Changing a minibinder against a helix-turn-helix transcriptional regulator

The target was a helix-turn-helix transcriptional regulator from Enterobacterales.

Target sequence: MKPRDTCKPVTKMVVISSPCSFTLHAMTYVVRKHVMFLFKNHDDLALYSTFNRNIEFDDVIVHVPRDASAVLRLVQKFITLRSPPRILALVDNAHVPTLKLLRAMGIFLIFSLHDSLSNIRKLLQDSSIVRYMSSDLHAAIKAVQPAPVWASTWDSFDGVQYLTPTETEIILDLLQGVSHWQIAKKRFVSVKTVSTHKLNALRKMELRVLNEFLITPRR

Starting binder: MGRIEIEVGDNIKIVINSEGVSPEELKEALRQIIKFLRVFLKEMKDKLSEEEKKFIREEIRYLEKEVDD

Here is the predicted structure of the unmutated complex.
Amino acid sequence: MKPRDTCKPVTKMVVISSPCSFTLHAMTYVVRKHVMFLFKNHDDLALYSTFNRNIEFDDVIVHVPRDASAVLRLVQKFITLRSPPRILALVDNAHVPTLKLLRAMGIFLIFSLHDSLSNIRKLLQDSSIVRYMSSDLHAAIKAVQPAPVWASTWDSFDGVQYLTPTETEIILDLLQGVSHWQIAKKRFVSVKTVSTHKLNALRKMELRVLNEFLITPRR
Amino acid sequence: MGRIEIEVGDNIKIVINSEGVSPEELKEALRQIIKFLRVFLKEMKDKLSEEEKKFIREEIRYLEKEVDD
């Protein structure tokens, strides 16, 4: 068995997907020794990734809106690759249920649009960084969950149970308004099975009910 | 002058910073860009105009010459 080739020149293949042209433009100034593929449309990247078996991206940066379901299906495709890229979620606001969903999917690199470009550059330059959360996002989690252990150890792997692919697909369908019955029919399972997956996913996300995605706590 | 930008239709842009990149690193980057463009042209035809397809084919040919030189 041959170990990985440690003598290769390293040119990072970075893709970013964002509907925001200011975000895409800002990213072109972060790239120094990378090839960056900039997609204005998540659907185009999703379609490309369905047919792409030969190009391996090192980093995938996705702009995750509050209504995250479509882009997180794209993220799930990358997570399930045999050699998954490093996933960086770029968020424009601190929507805590979405942050909990990202964590439960195993995404621990979460960057706020209000963070500095120098921090993004450091992340891109150092492949060993596997956990990061912008300080404003940390603060938002603490404001909703005053239990300091959870907020101060957000990037800890201890006790984290990740969503299965089935749990992820079901949660994303439910967030898009697909009924339990429609999901059960599509997946050839009972409505009870769909409910079990939903409850397991909620427990892993540390949410009580799925409607938390629709309700923003007042402060 | 170390910046190469390639626009692929209205929705996709490829950026490479060639400053401080060895000739062999640049050729490998260009090979990866060619592979991307070929997959994109083949699998996303329905989202491209004939003018955009022609542009992508010409860009592939240009990049192939750069890799061979």

All structures and binding changes here were predicted by computation, and none was measured.

The first variant changed the binder's glutamine 32 to tyrosine, in the first helix, where the glutamine lay against target Met13. The predicted affinity conferred by this change roughly equalled that of the incumbent, the starting design. The ring kept Met13 and also reached target Ile55, but the extra contact brought no evident benefit, so Gln32 stayed.

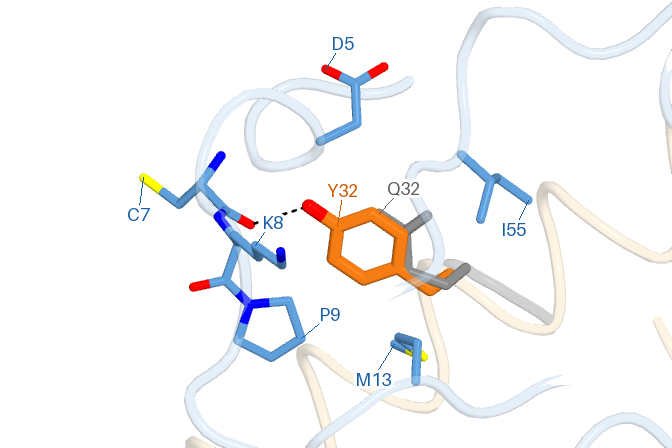
Glutamine 32 to tyrosine near target Met13 and Ile55, with the old side chain gray, the new one orange and target residues blue. Here and below, any dashes link polar atoms that lie close in one sampled model; the description keeps to bonds found in a majority of the models.

Next came glutamate 19 to alanine, in a binder loop that only grazed target Arg32 at this position. Under this change, predicted affinity hardly moved. Alanine made no lasting contact, suggesting that the glutamate had contributed little despite the opposite charges. The incumbent stood.

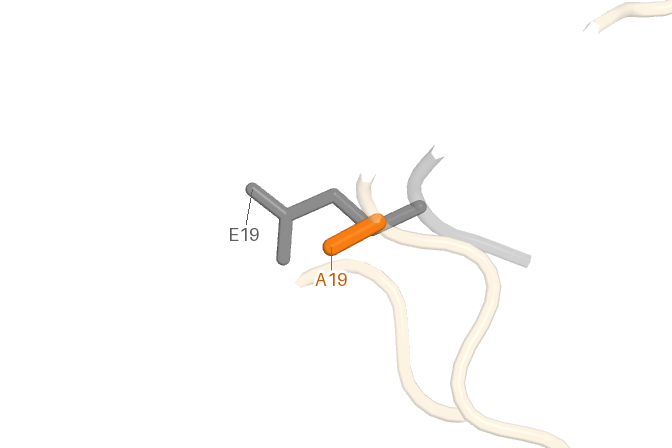
Glutamate 19 to alanine, with no target residue close enough to draw.

Valine 39 to tyrosine altered a first-helix residue that rested on target Tyr48 and Asn52. For this change, the model expected binding to fall. The tyrosine kept Asn52 and hydrogen-bonded to target Asn54, but left Tyr48. Binder Met44 also lost Tyr48, and binder Lys47 lost its salt bridge to target Asp44. The larger ring probably disturbed how the helix sat, and it was dropped.

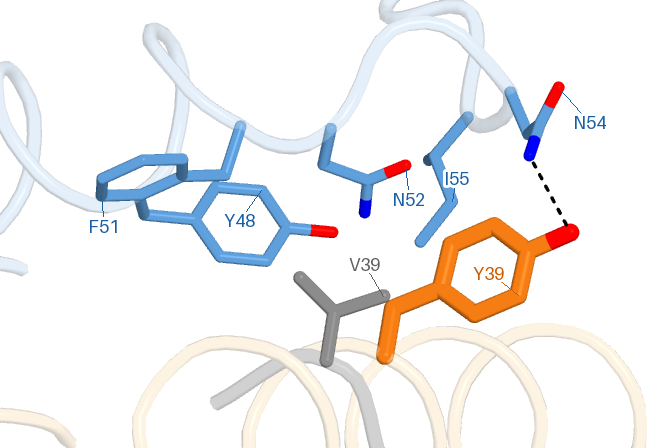
Valine 39 to tyrosine, with target Tyr48, Asn52 and Asn54.

Glutamate 52 to arginine reversed a charge in the binder's second helix, at a position with no steady target contact. The predicted affinity exceeded the incumbent's, and this variant took its place. Arginine made no steady contact either. Elsewhere, binder Asn11 and Ile12 gained contacts with target Lys40 and Asp44, respectively, and binder Gly20 formed a backbone hydrogen bond to target Lys33, while binder Asp10 and Asn17 lost contacts. The effect was presumably indirect, perhaps through overall charge or the binder's fold.

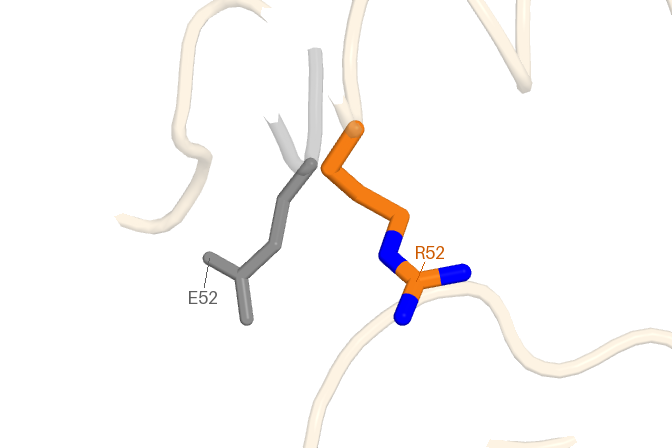
Glutamate 52 to arginine, with no target residue within drawing range.

Arginine 38 to lysine swapped a first-helix residue that had no persistent partner on the target. Modelled affinity stayed about level. Lysine kept the positive charge and likewise stayed off the interface, which probably explained the indifference. Arg38 was retained.

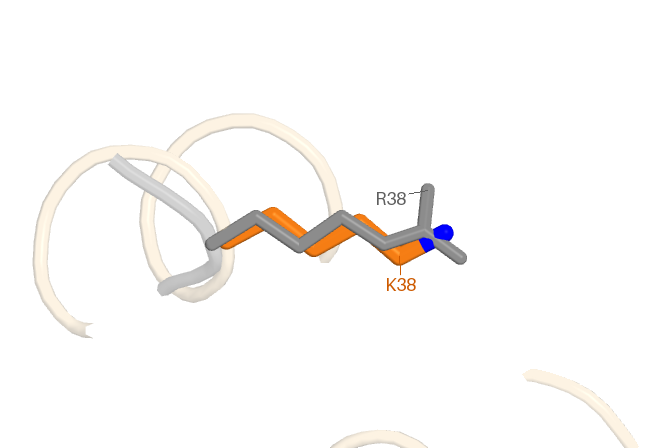
Arginine 38 to lysine, with no target residue near enough to show.

Lysine 13 to leucine was in the binder's second strand, where the lysine paired backbones with target Leu38 and lay against it. The model expected binding to weaken. Leucine preserved both interactions, although the recently gained contacts of binder Asn11 and Ile12 vanished and others appeared. A hydrophobic partner for Leu38 might have seemed natural, and the local contacts did not explain the decline. Lys13 stayed.

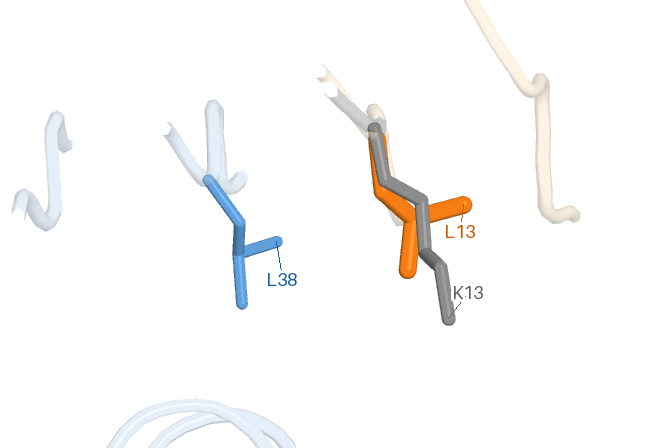
Lysine 13 to leucine beside target Leu38.

Glutamate 28 to aspartate shortened a first-helix side chain that had no steady hold on the target. The predicted affinity was about equal to the incumbent's. Aspartate kept the charge and found no partner, so the interface apparently had little to notice. The change was not kept.

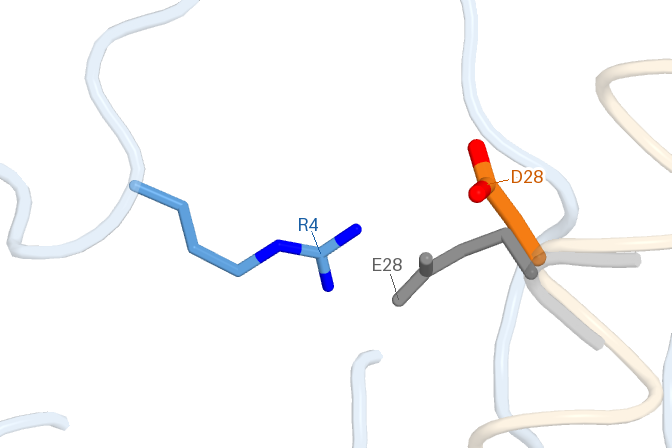
Glutamate 28 to aspartate, with target Arg4.

Lysine 13 to glutamate returned to the strand residue paired with target Leu38. Under this change, predicted affinity moved downward. The Leu38 interactions survived and the first helix gained contacts with target Pro9 and Thr11, but binder Met44 lost target Asp44 and Tyr48, and the Lys47 salt bridge broke. Leucine and glutamate both removed a positive charge, which may have mattered, so the incumbent kept its lysine.

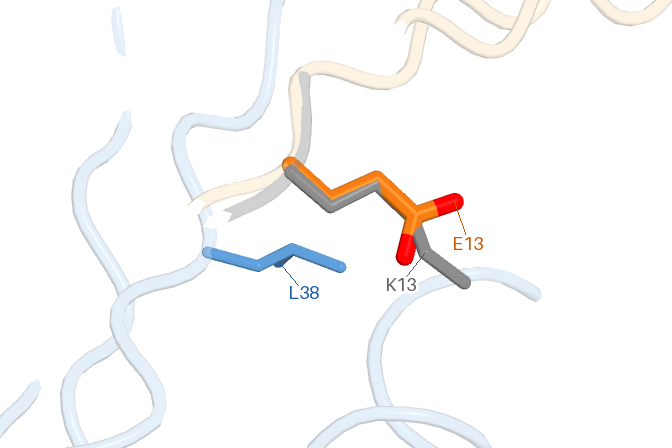
Lysine 13 to glutamate beside target Leu38.

Glutamine 32 to tryptophan revisited the helix position resting on target Met13. For this variant, the model expected binding to drop. Tryptophan touched target Met13, Ile55 and Glu56, and binder Lys35 engaged target Asn54, but binder Met44 came away from target Tyr48. Since tyrosine had been neutral, the still bulkier ring may have shifted the helix at a cost to its far end. It was set aside.

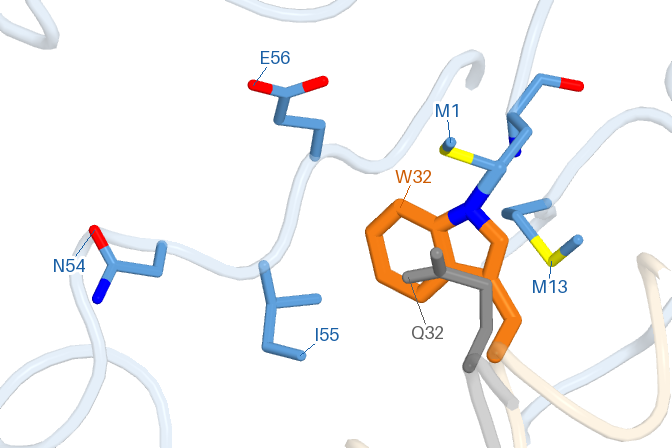
Glutamine 32 to tryptophan, with target Met13, Ile55 and Glu56.

Isoleucine 16 to leucine changed a second-strand residue lying against target Val35. The predicted affinity surpassed the incumbent's, and Leu16 was carried forward. Leucine touched the same valine, and the only other difference was that binder Met44 lost target Asp44. The contacts did not account for the gain, though moving the side chain's branch point may have eased packing.

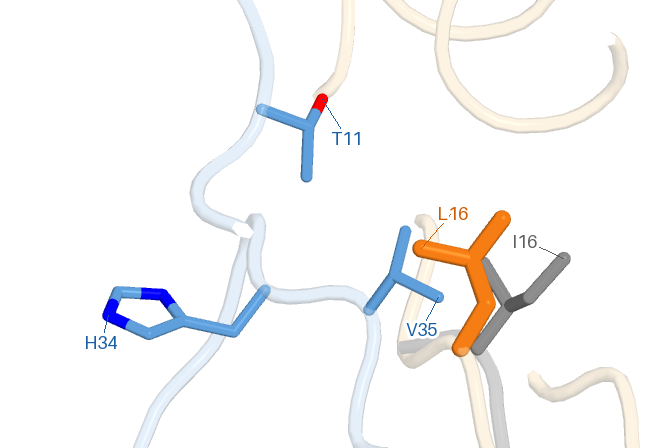
Isoleucine 16 to leucine, with target Thr11, His34 and Val35.

The next variant combined isoleucine 12 to leucine, lysine 13 to arginine, isoleucine 14 to leucine and phenylalanine 36 to asparagine. On the target, the strand residues Ile12, Lys13 and Ile14 had touched Phe39 and Asp44, Leu38, and Phe37, respectively, while the helix residue Phe36 met Phe37, Phe39, Tyr48 and Ile55. Predicted affinity fell steeply, and the model could no longer place the binder reliably. Putting a small polar amide against an aromatic patch was a plausible cause, but no change was tested alone. All were discarded.

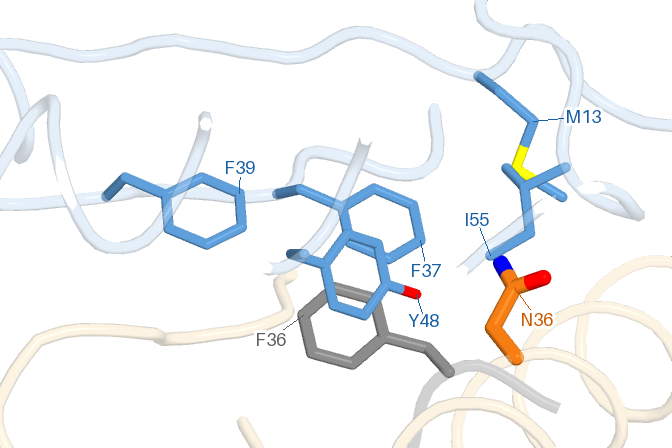
Phenylalanine 36 to asparagine, with target Phe37, Phe39, Tyr48 and Ile55.

Glutamate 28 to alanine removed the charge from a helix position that still lacked a steady target contact. The model expected binding to hold about steady. Alanine made no contact either, and together with the aspartate result this suggested a tolerant position. The incumbent was unchanged.

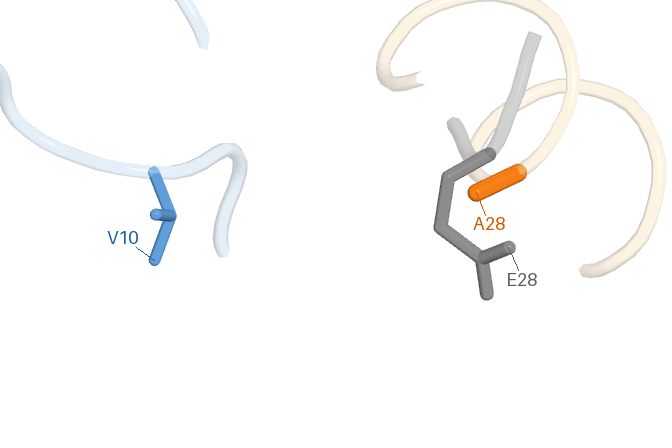
Glutamate 28 to alanine, with target Val10.

Another variant combined aspartate 10 to glutamate, asparagine 11 to tyrosine, valine 39 to asparagine and glutamate 43 to glutamine. The loop residue Asp10 had no steady contact, and the strand residue Asn11 paired backbones with target Lys40. In the helix, Val39 touched target Tyr48 and Glu43 touched target Phe51. The predicted affinity conferred by the set exceeded the incumbent's, and all the changes were adopted.

Binder Glu10 now brushed target Lys40, and Tyr11 lightly touched target Leu38, Phe39, Lys40 and Asp44. Asn39 hydrogen-bonded to target Tyr48 and Asn52, and Gln43 moved onto Tyr48. Binder Ile12 and Val15 gained target Phe37 and Leu38, respectively, while Leu16 lost target Val35 and Phe36 lost target Ile55. Small amides plausibly suited Tyr48's hydroxyl and ring, but this variant could not apportion the credit.

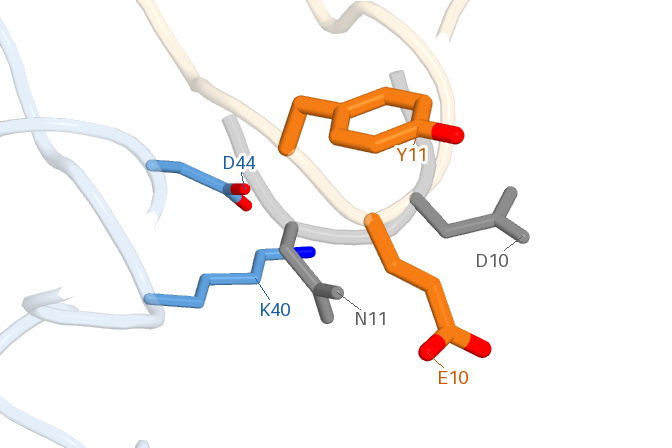
Asparagine 11 to tyrosine and aspartate 10 to glutamate, with target Lys40 and Asp44.

Tyrosine 11 to asparagine then reverted the strand residue that skimmed target Leu38 through Lys40 and Asp44. Under the reversion, predicted affinity declined. Asparagine restored the backbone pairing with Lys40, but binder Ile12, Val15 and Gly20 lost their respective contacts with target Phe37, Leu38 and Lys33. Tyr11 therefore helped in this background, perhaps by influencing how the whole strand lay, and it was kept.

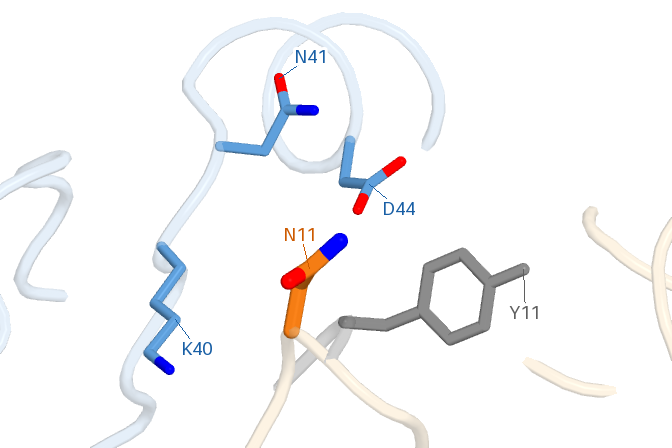
Tyrosine 11 to asparagine, with target Lys40, Asn41 and Asp44.

Lysine 13 to glutamate was tried on the current incumbent, whose lysine still paired with target Leu38. The model expected binding to fall sharply. Glutamate kept Leu38 and added a hydrogen bond to target His25, but binder Ile12 lost target Phe37, and binder Asn39 lost its packing on target Tyr48 and its bond to Asn52. The damage again appeared away from the changed residue, hinting that lysine helped position the binder. It stayed.

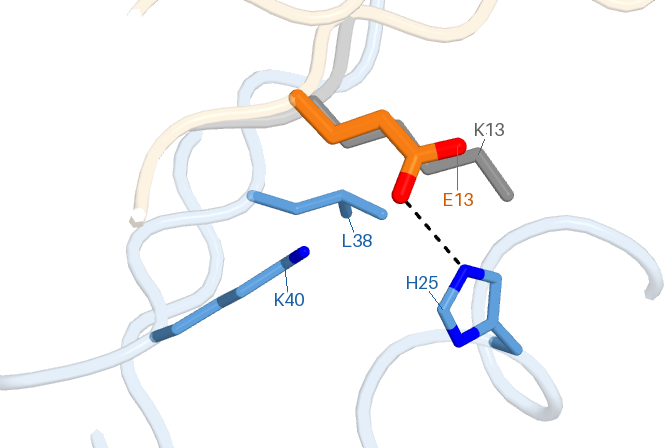
Lysine 13 to glutamate, with target His25, Leu38 and Lys40.

Phenylalanine 40 to methionine replaced a first-helix ring that sat against target Tyr48. The predicted affinity trailed the incumbent's. Methionine still reached Tyr48, and binder Tyr11 gained backbone pairing with target Lys40, but the Ile12 contact with target Phe37 and the Asn39 bond to target Asn52 disappeared. A flexible chain probably supported this aromatic patch less well than a rigid ring, and Phe40 remained.

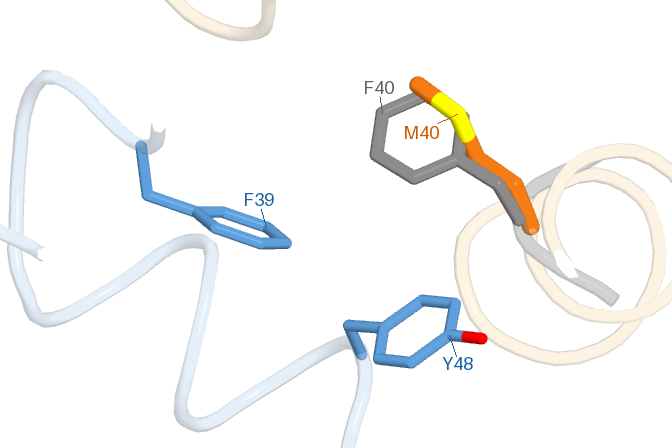
Phenylalanine 40 to methionine, with target Phe39 and Tyr48.

Glutamate 25 to arginine reversed a charge early in the first helix, where the glutamate touched target Val10. Under this change, predicted affinity plunged, and no dependable bound arrangement emerged. Target Lys33 lay nearby, so an unfavorable meeting of positive charges was one possible reason. The change was rejected.

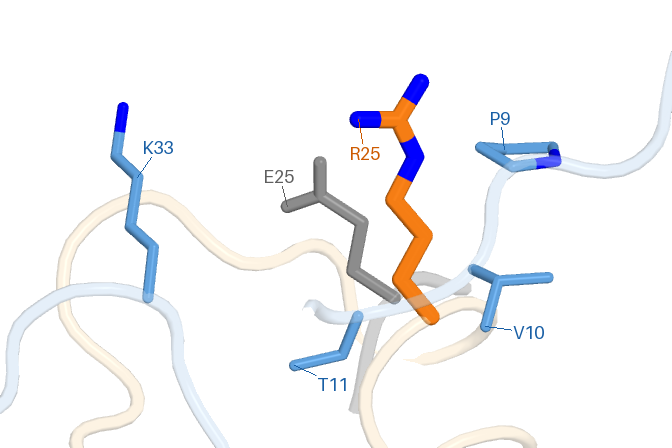
Glutamate 25 to arginine, with target Pro9, Val10, Thr11 and Lys33.

Glutamate 25 to serine put a short, neutral side chain at the same position beside target Val10. Here the model expected binding to fall a long way. Serine only grazed target Pro9, and binder Arg3, Ile12 and Val15 lost target Tyr29, Phe37 and Leu38, respectively, despite some gains elsewhere. Repulsion alone could not explain both substitutions, so glutamate itself probably contributed through its reach, its negative charge or both. It was retained.

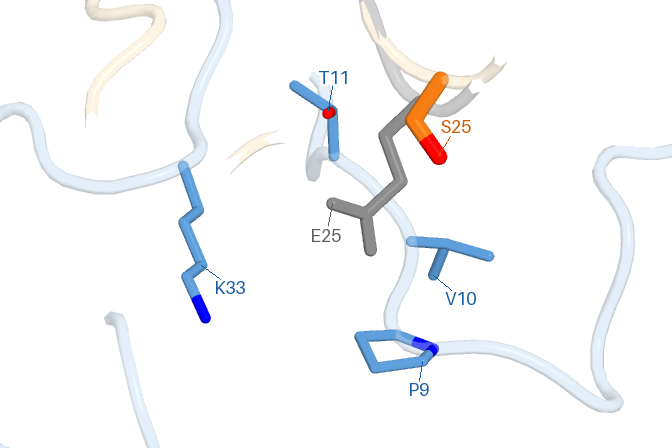
Glutamate 25 to serine, with target Pro9, Val10, Thr11 and Lys33.

The best design overall carried aspartate 10 to glutamate, asparagine 11 to tyrosine, isoleucine 16 to leucine, valine 39 to asparagine, glutamate 43 to glutamine and glutamate 52 to arginine. Its predicted binding was far better than the start's, and the interface was modelled with confidence.

Final binder: MGRIEIEVGEYIKIVLNSEGVSPEELKEALRQIIKFLRNFLKQMKDKLSEERKKFIREEIRYLEKEVDD

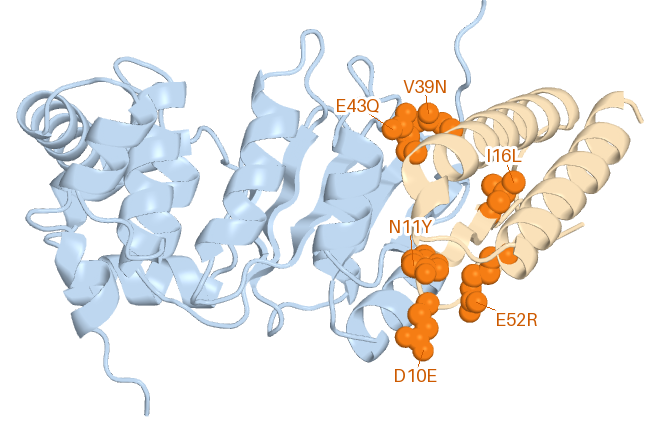
The final complex, with the target pale blue, the binder pale orange and side chains that differ from the start as orange spheres.

For this target, the predictions favor a binder strand that pairs backbones with target Lys33, Met36 and Leu38, alongside a helix covering the aromatic patch of target Phe37, Phe39 and Tyr48. In the model, the binder's hydrophobic Ile12, Ile14, Phe36, Phe40 and Met44 covered that patch, with a ring preferred to methionine at 40. The amides at binder 39 and 43 met Tyr48, though neither was tested alone. At the edges, binder Arg3 hydrogen-bonded to target Thr28 and binder Lys47 formed a salt bridge with target Asp44.

The predictions also favor tyrosine at binder position 11, lysine at 13, leucine at 16, glutamate at 25 and arginine at 52, although direct contacts explained these preferences poorly. Positions 19, 28 and 38 tolerated the changes tried. They argue against leucine or glutamate at 13, arginine or serine at 25, tryptophan at 32 and tyrosine at 39. Those last large rings each reached new target residues while contact with Tyr48 was lost, so the predictions favor preserving the aromatic core over extending the rim.